The binder covered a helix and a neighbouring strand on the surface of an anti-sigma factor antagonist from Streptosporangiaceae. It was a 126-residue nanobody (VHH), and both chains were numbered sequentially, without an antibody numbering scheme. All complexes were modelled, so every contact and outcome was a prediction rather than a measurement.

Target sequence: MMLRIQITPSDGGISMAVRGDLDMEGSGELRVCVSEALQTYRPGHIDLELSGVAFIDCSGCRTLLWVQRRMRGRGGTATVVRPSSLVLRLLRLLEFDHELTIRSTSEDTTSVSLEAKPGLN

Starting binder: EVQLVESGGGVVQPGGSLRLSCAASGFTFSSSPMYWYRQAAGIERELIASIYDPDHEFYVKSVKGRFTISRDNSENTMYLQMNSLRAEDTGLYYCAKIIMTDGIVWYYGASSMNYWGQGTLVTVSS

Here is the predicted structure of the unmutated complex.
């Protein structure tokens, strides 16, 4: 499925709402889109909004880390927002949840071990 | 003004090779992602490859391992080396660029690109 990304610029940052599959091809598309967005908006922060992502594999998960590292290398930050339970499970299996900043509003507040808390990995 | 000019197309037998060029002007080439698309008869233009910084390239599955995208920033030129060509590779090959003006919806569909070359024809036939 072709990846679609809606970019919403904001004061000092952008939100990138991703729809489609984050497999090997989708991951390449996301990397190119991030590169274009960095050139255009020079954001200090990127929210990667993943509520529209139904499927992700290891390439997809590595690409989320790539975005965070690319932002860190330029003095900025990135947050994974509203990942599905499936996406969260894969991130935890790969131990990427220790490196990523993740904010989830779709998980309830009582089980918010990694939820919209500052410093949540 | 952005201009993109493709060259290097031709007729080649299956298994053959071609190298396409895209001469670019009107924008800062070295910092910009650039794209190759192709169009077979009766089909929409499809993305086949992109280059988005000096060491990073993207290829769709159908061409990965056979095609190599590259660029020469000193000549403002992007290349597509096409090896092991197949009949299904026949079509018009375009280089393309998007310049985001309003920062709205981005996707790899042909409608996302707002600058295109005129295309160069590649025909793979025995």
């Amino acid at each position: 499925m072709m990846l679609r990304i809606q970019i919403t610029p904001s004061d000092g940052g952008i939100s990138m709402a991703v729809r489609g599959d984050l497999d090997m091809e989708g991951s390449g598309e996301l990397r190119v889109c991030v590169s274009e967005a960095l050139q255009t908006y020079r954001p200090g922060h990127i929210d990667l909004e993943l509520s529209g992502v139904a499927f992700i594999d290891c390439s997809g998960c590595r690409t989320l880390l790539w975005v965070q590292r690319r932002m860190r290398g330029r003095g900025g930050t990135a947050t994974v927002v509203r990942p599905s339970s499936l996406v969260l499970r894969l991130l935890r299996l790969l131990e990427f949840d220790h490196e990523l900043t993740i904010r989830s509003t779709s998980e309830d507040t009582t089980s918010v071990s990694l939820e919209a808390k500052p410093g949540l990995n | 003004e952005v201009q993109l000019v493709e060259s290097g197309g031709g007729v080649v037998q299956p298994g053959g090779s071609l190298r396409l060029s895209c001469a670019a002007s009107g924008f800062t080439f070295s910092s910009s992602p650039m794209y190759w698309y192709r169009q077979a008869a009766g089909i929409e233009r499809e993305l086949i490859a992109s280059i988005y910084d000096p060491d990073h390239e993207f290829y769709v599955k159908s061409v990965k391992g056979r095609f190599t995208i590259s660029r020469d920033n000193s000549e403002n030129t992007m290349y597509l080396q096409m090896n092991s060509l197949r009949a299904e590779d026949t079509g018009l090959y375009y280089c393309a660029k998007i310049i985001m003006t309003d920062g709205i919806v981005w996707y790899y569909g042909a409608s996302s690109m707002n600058y295109w070359g005129q295309g160069t024809l590649v025909t793979v036939s025995s």

Each step applied one or more swaps to the baseline, the best binder up to that point.

The first step, p.Trp106Glu in CDR3, ranked far better than the start and became the baseline. Tryptophan had lain against target Ile5 and Cys33, pairing its backbone with Ile5; glutamate instead met and hydrogen-bonded to target Gln6. Binder Tyr107 now held the site that tryptophan had left, suggesting that a polar residue at 106 favoured a better alignment of the loop along the strand.

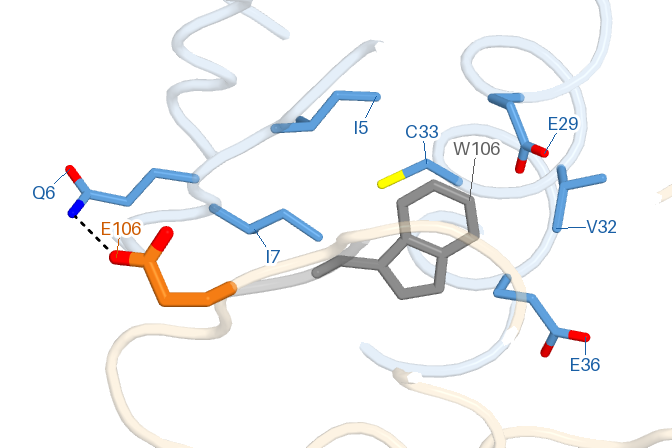
The p.Trp106Glu swap near target Ile5, Gln6 and Cys33, with the old side chain gray, the new one orange and target residues blue. In every panel, a dashed line is a polar contact in that particular model; the description keeps to bonds found in a majority of the models.

With p.Ile104Leu + p.Tyr107Asn, both in CDR3, predicted affinity fell sharply, and the baseline stood. Ile104 had touched target Gln6, while Tyr107 had contacted target Ile5, Glu29, Val32 and Cys33, hydrogen-bonding to Glu29 and the Ile5 backbone. The variant could not be placed reliably. Asparagine was probably too small and polar to bridge strand and helix, although neither swap was tested alone.

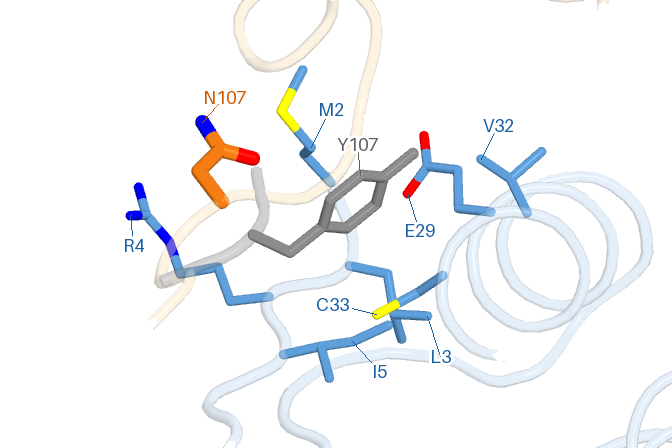
The p.Tyr107Asn swap among target Ile5, Glu29, Val32 and Cys33.

The pair p.Glu106Ala + p.Tyr107Val ranked far worse and was discarded. No dependable binding geometry emerged. Alanine could not reproduce a side-chain hydrogen bond to target Gln6, and valine, though hydrophobic, lacked tyrosine's reach and hydroxyl; either loss might have mattered.

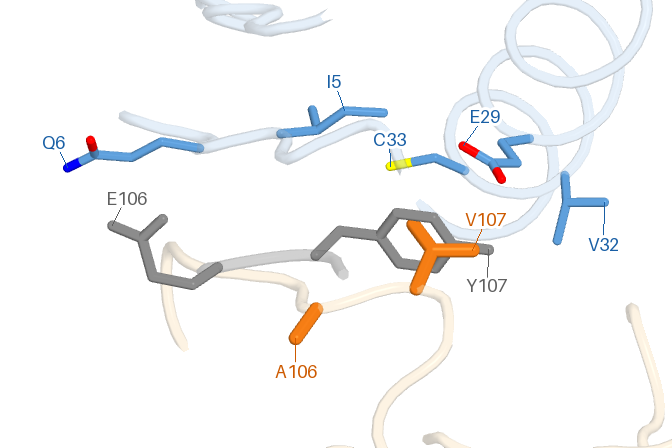
The p.Glu106Ala + p.Tyr107Val swaps beside target Ile5, Gln6 and Cys33.

Next, p.Tyr59Leu + p.Tyr107Arg proved far inferior by the score and was dropped, its placement uncertain. Tyr59 in CDR2 had only grazed target Met24, so the likelier cause was a charged arginine in the largely nonpolar site between target Ile5, Val32 and Cys33.

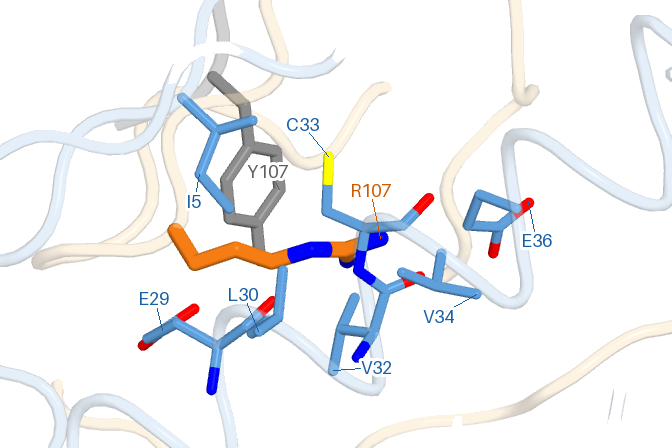
The p.Tyr107Arg swap laid onto the earlier design's pose, near target Ile5, Glu29, Val32 and Cys33.

After p.Tyr108Gln + p.Met113Ala in CDR3, predicted affinity fell steeply, leaving the baseline unchanged. Tyr108 had rested on target Arg4, whereas Met113 had scarcely reached target Val32. Losing an aromatic face against arginine, or internal support for the loop, was a plausible cause, but no trustworthy pose was available to distinguish them.

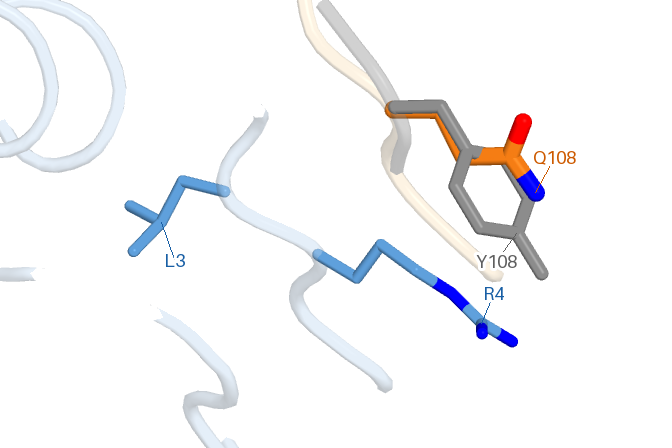
The p.Tyr108Gln swap next to target Leu3 and Arg4.

The variant p.Ser32His + p.Thr101Leu ranked far worse and was set aside. Ser32 in CDR1 had brushed target Gln39, and Thr101 in CDR3 had made a backbone hydrogen bond to target Tyr41. The larger replacements may have crowded this end of the helix, though the model was too uncertain to show it.

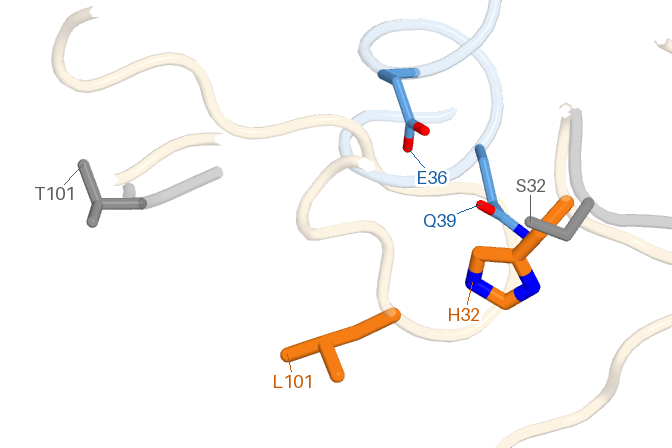
The p.Ser32His + p.Thr101Leu variant laid onto the earlier design's pose, with target Glu36 and Gln39.

With p.Pro33Ala + p.Phe58Tyr, predicted affinity rose, and both swaps were carried forward. In CDR2, Tyr58 kept phenylalanine's contacts with target Met24, Ser27, Gly28 and Arg31 and added a hydrogen bond to the Met24 backbone. In CDR1, alanine touched target Ser35 and Glu36 more lightly than proline had, while binder Tyr52 gained a hydrogen bond to the backbone of target Val32. The added hydroxyl offered one explanation, but its contribution was not isolated.

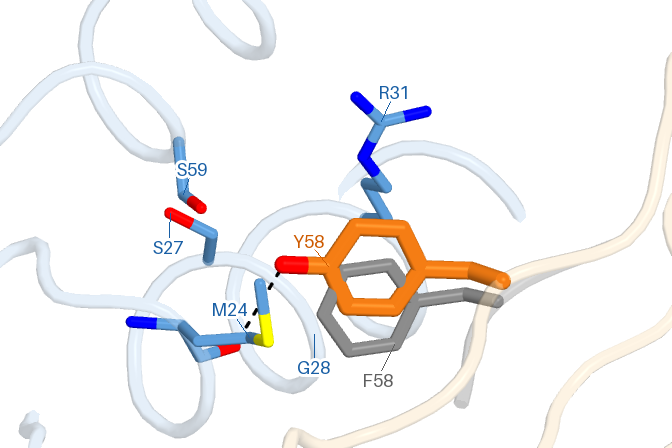
The p.Phe58Tyr swap alongside target Met24, Ser27, Gly28 and Arg31.

The CDR1 pair p.Ser32Leu + p.Ala33Asn was far inferior by the score and was not kept. Leucine gave up serine's hydrogen bond to target Gln39 and found no stable partner, while Asn33 only skimmed target Ser35, Glu36 and Gln39. Binder Tyr52 also lost its bond to target Val32, suggesting that extra bulk disturbed the fit along the helix.

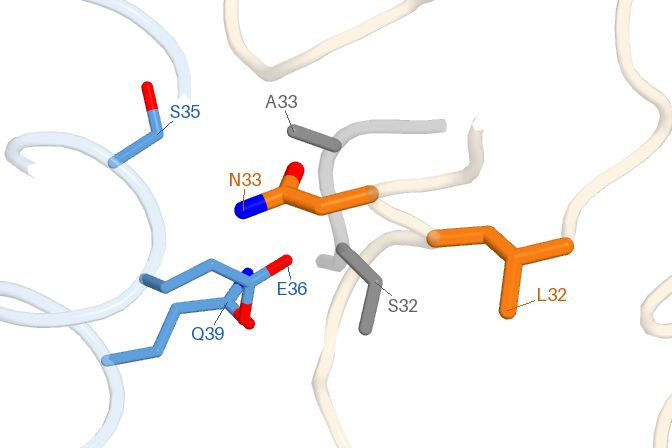
The p.Ser32Leu + p.Ala33Asn swaps near target Ser35, Glu36 and Gln39.

In CDR2, p.His56Ser + p.Glu57Ile ranked better and became the baseline. Histidine had hydrogen-bonded to target Arg31 and leaned on target Trp66; serine sat against target Arg31 and Val32 and hydrogen-bonded to Ser35. Ile57 lightly touched target Gly28 and Val32, whereas glutamate had made no lasting contact. Binder Ala33 gained a backbone hydrogen bond to target Glu36, while binder Ser32 and Tyr35 lost their hydrogen bonds. A smaller residue at 56 may have let the loop settle against the helix, though Ile57 could also have contributed.

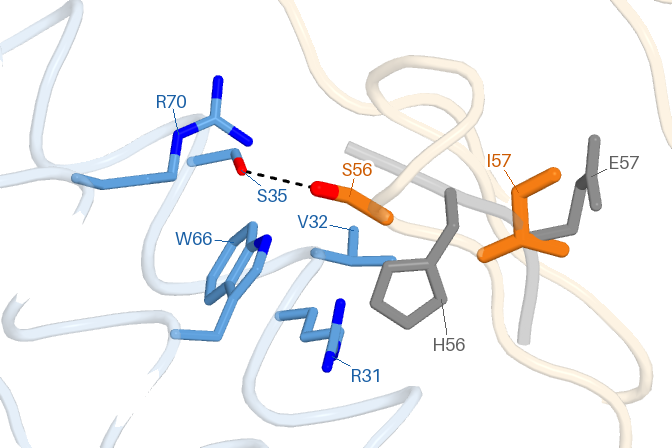
The p.His56Ser + p.Glu57Ile swaps, with the old binder laid onto the new pose, near target Arg31, Val32, Ser35 and Trp66.

The single swap p.Asp55Phe left predicted affinity essentially unchanged and was not adopted. Both residues bonded to target Arg31 through the CDR2 backbone, which probably explained why such different side chains were tolerated.

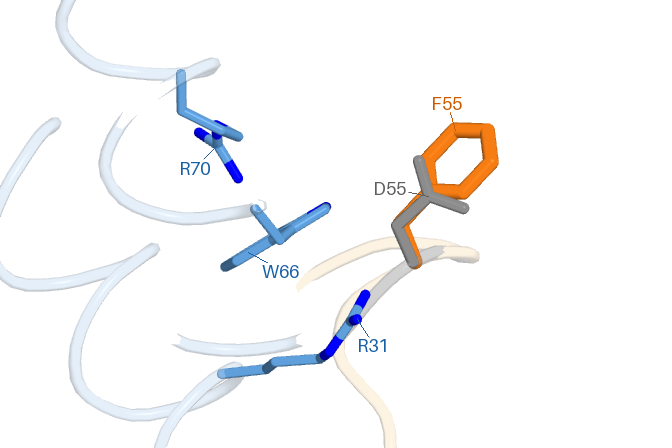
The p.Asp55Phe swap with target Arg31, Trp66 and Arg70.

Also in CDR2, p.Tyr52Phe + p.Ser56Asn ranked worse, so the baseline held. The ring at 52 stayed on target Ser35 and Glu36 but exchanged Val32 for Gln39. Asn56 retained the contact with target Arg31 and the bond to Ser35, yet touched Trp66 instead of Val32. Both positions thus withdrew from target Val32, a possible reason for the decline, and binder Asp55 lost its backbone bond.

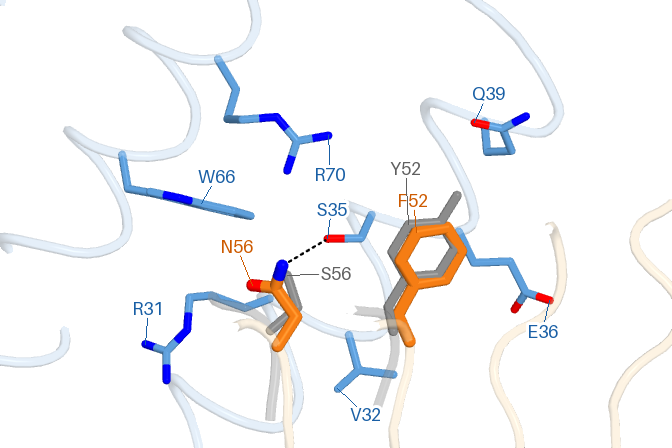
The p.Tyr52Phe + p.Ser56Asn swaps among target Arg31, Val32, Ser35, Gln39 and Trp66.

The combination p.Ser31Arg + p.Ile104Pro ranked about level with the baseline, which was retained. Arg31 in the binder's CDR1 preserved serine's contact with target Gln39 but approached the like charge of target Arg42. Proline met target Pro9 where isoleucine had met Gln6, and binder Glu106 lost its hydrogen bond to that glutamine. These changes were apparently minor or offset one another.

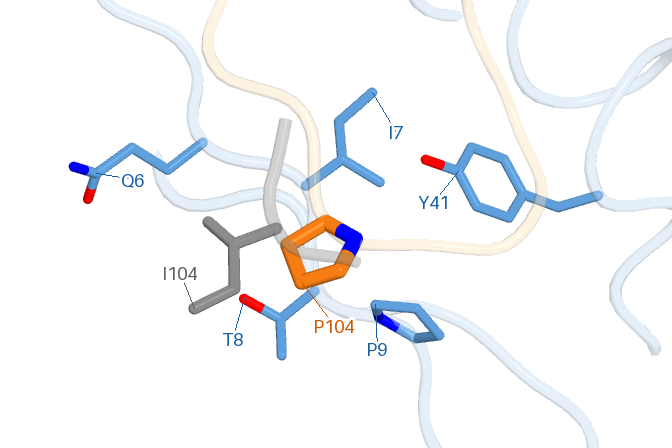
The p.Ile104Pro swap beside target Gln6, Ile7 and Pro9.

Following p.Met100His + p.Gly109Leu in CDR3, predicted affinity fell, and neither swap was kept. Methionine had spanned target Ile7, Glu36, Ala37, Thr40 and Tyr41; histidine hydrogen-bonded to Glu36 but lay against only that residue and Thr40. Leu109 lost glycine's faint contact with target Met2. A flexible, nonpolar chain at 100 seemed to suit the groove better, although losing glycine might also have strained the loop.

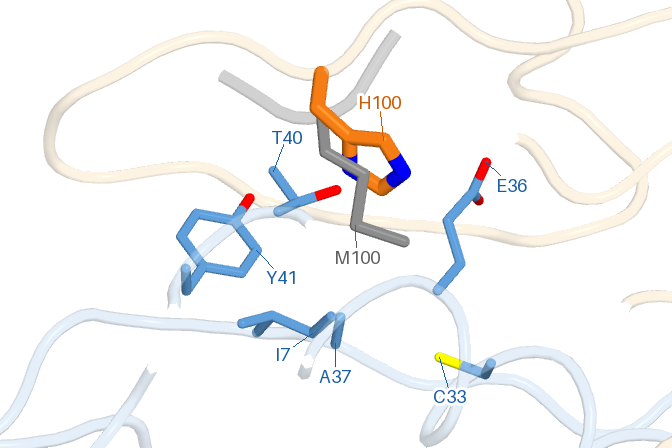
The p.Met100His swap amid target Ile7, Glu36, Ala37, Thr40 and Tyr41.

On its own, p.Ser56Lys was far inferior by the score, and serine stayed. Lysine made no persistent contact, forfeiting those with target Arg31, Val32 and Ser35, and binder Ala33 lost its hold on target Glu36. A long, positive side chain presumably fitted poorly in a close site beside an arginine.

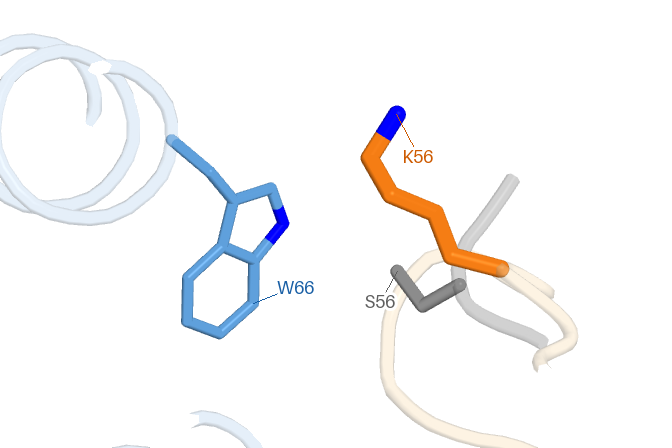
The p.Ser56Lys swap, with the old binder laid onto the new pose and target Trp66 drawn.

The pair p.Ala33Tyr + p.Tyr58Asn ranked far worse and was rejected. Tyr33 merely grazed target Glu36, without alanine's backbone bond, and Asn58 lost the ring's contacts with target Glu25, Gly28 and Glu29. The binder shifted, and its Tyr52 left target Ser35 and Glu36. Crowding at 33, lost aromatic surface at 58, or both could have been responsible.

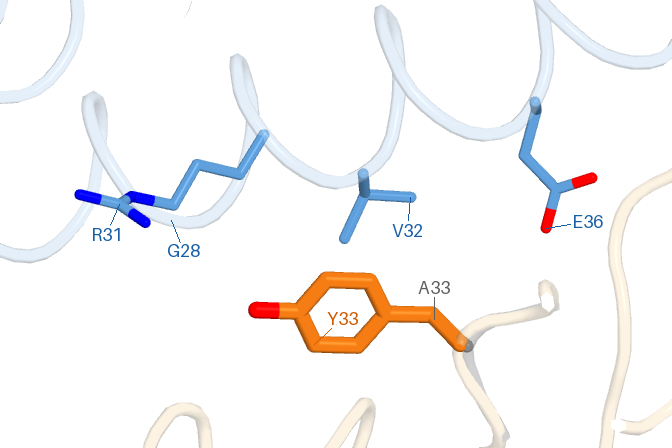
The p.Ala33Tyr swap, with the old binder laid onto the new pose, near target Val32 and Glu36.

The best design overall carried p.Pro33Ala + p.His56Ser + p.Glu57Ile + p.Phe58Tyr + p.Trp106Glu. It ranked far better than the start, with a confidently modelled interface.

Final binder: EVQLVESGGGVVQPGGSLRLSCAASGFTFSSSAMYWYRQAAGIERELIASIYDPDSIYYVKSVKGRFTISRDNSENTMYLQMNSLRAEDTGLYYCAKIIMTDGIVEYYGASSMNYWGQGTLVTVSS

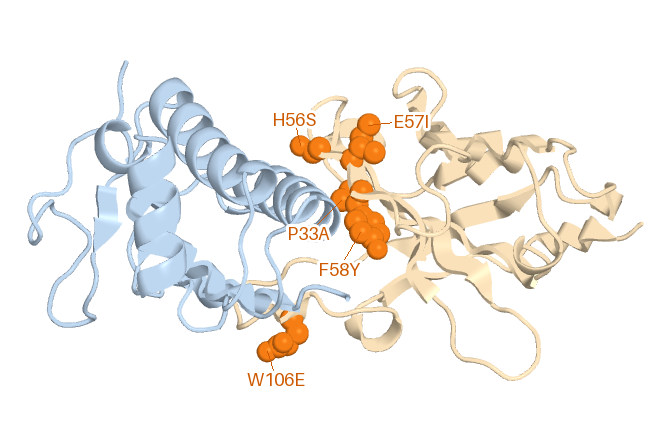
The whole final complex, with the target pale blue, the binder pale orange and side chains differing from the start as orange spheres.

Along the target strand, the predictions favoured backbone pairing of binder Val105 and Tyr107 with target Ile7 and Ile5, and glutamate over tryptophan at 106, facing target Gln6. Paired swaps also pointed to tyrosine at 107 between strand and helix, an aromatic ring at 108 on target Arg4, and a flexible hydrophobic residue at 100. Along the helix, they favoured small residues at binder 33 and 56, particularly a serine bonding to target Ser35, together with tyrosines at 52 and 58. Binder positions 31, 55 and 104 appeared more tolerant. The predictions disfavoured lysine at 56 and, on the evidence of combined swaps, bulk at 32 or 33 and removal of the rings at 58, 107 or 108.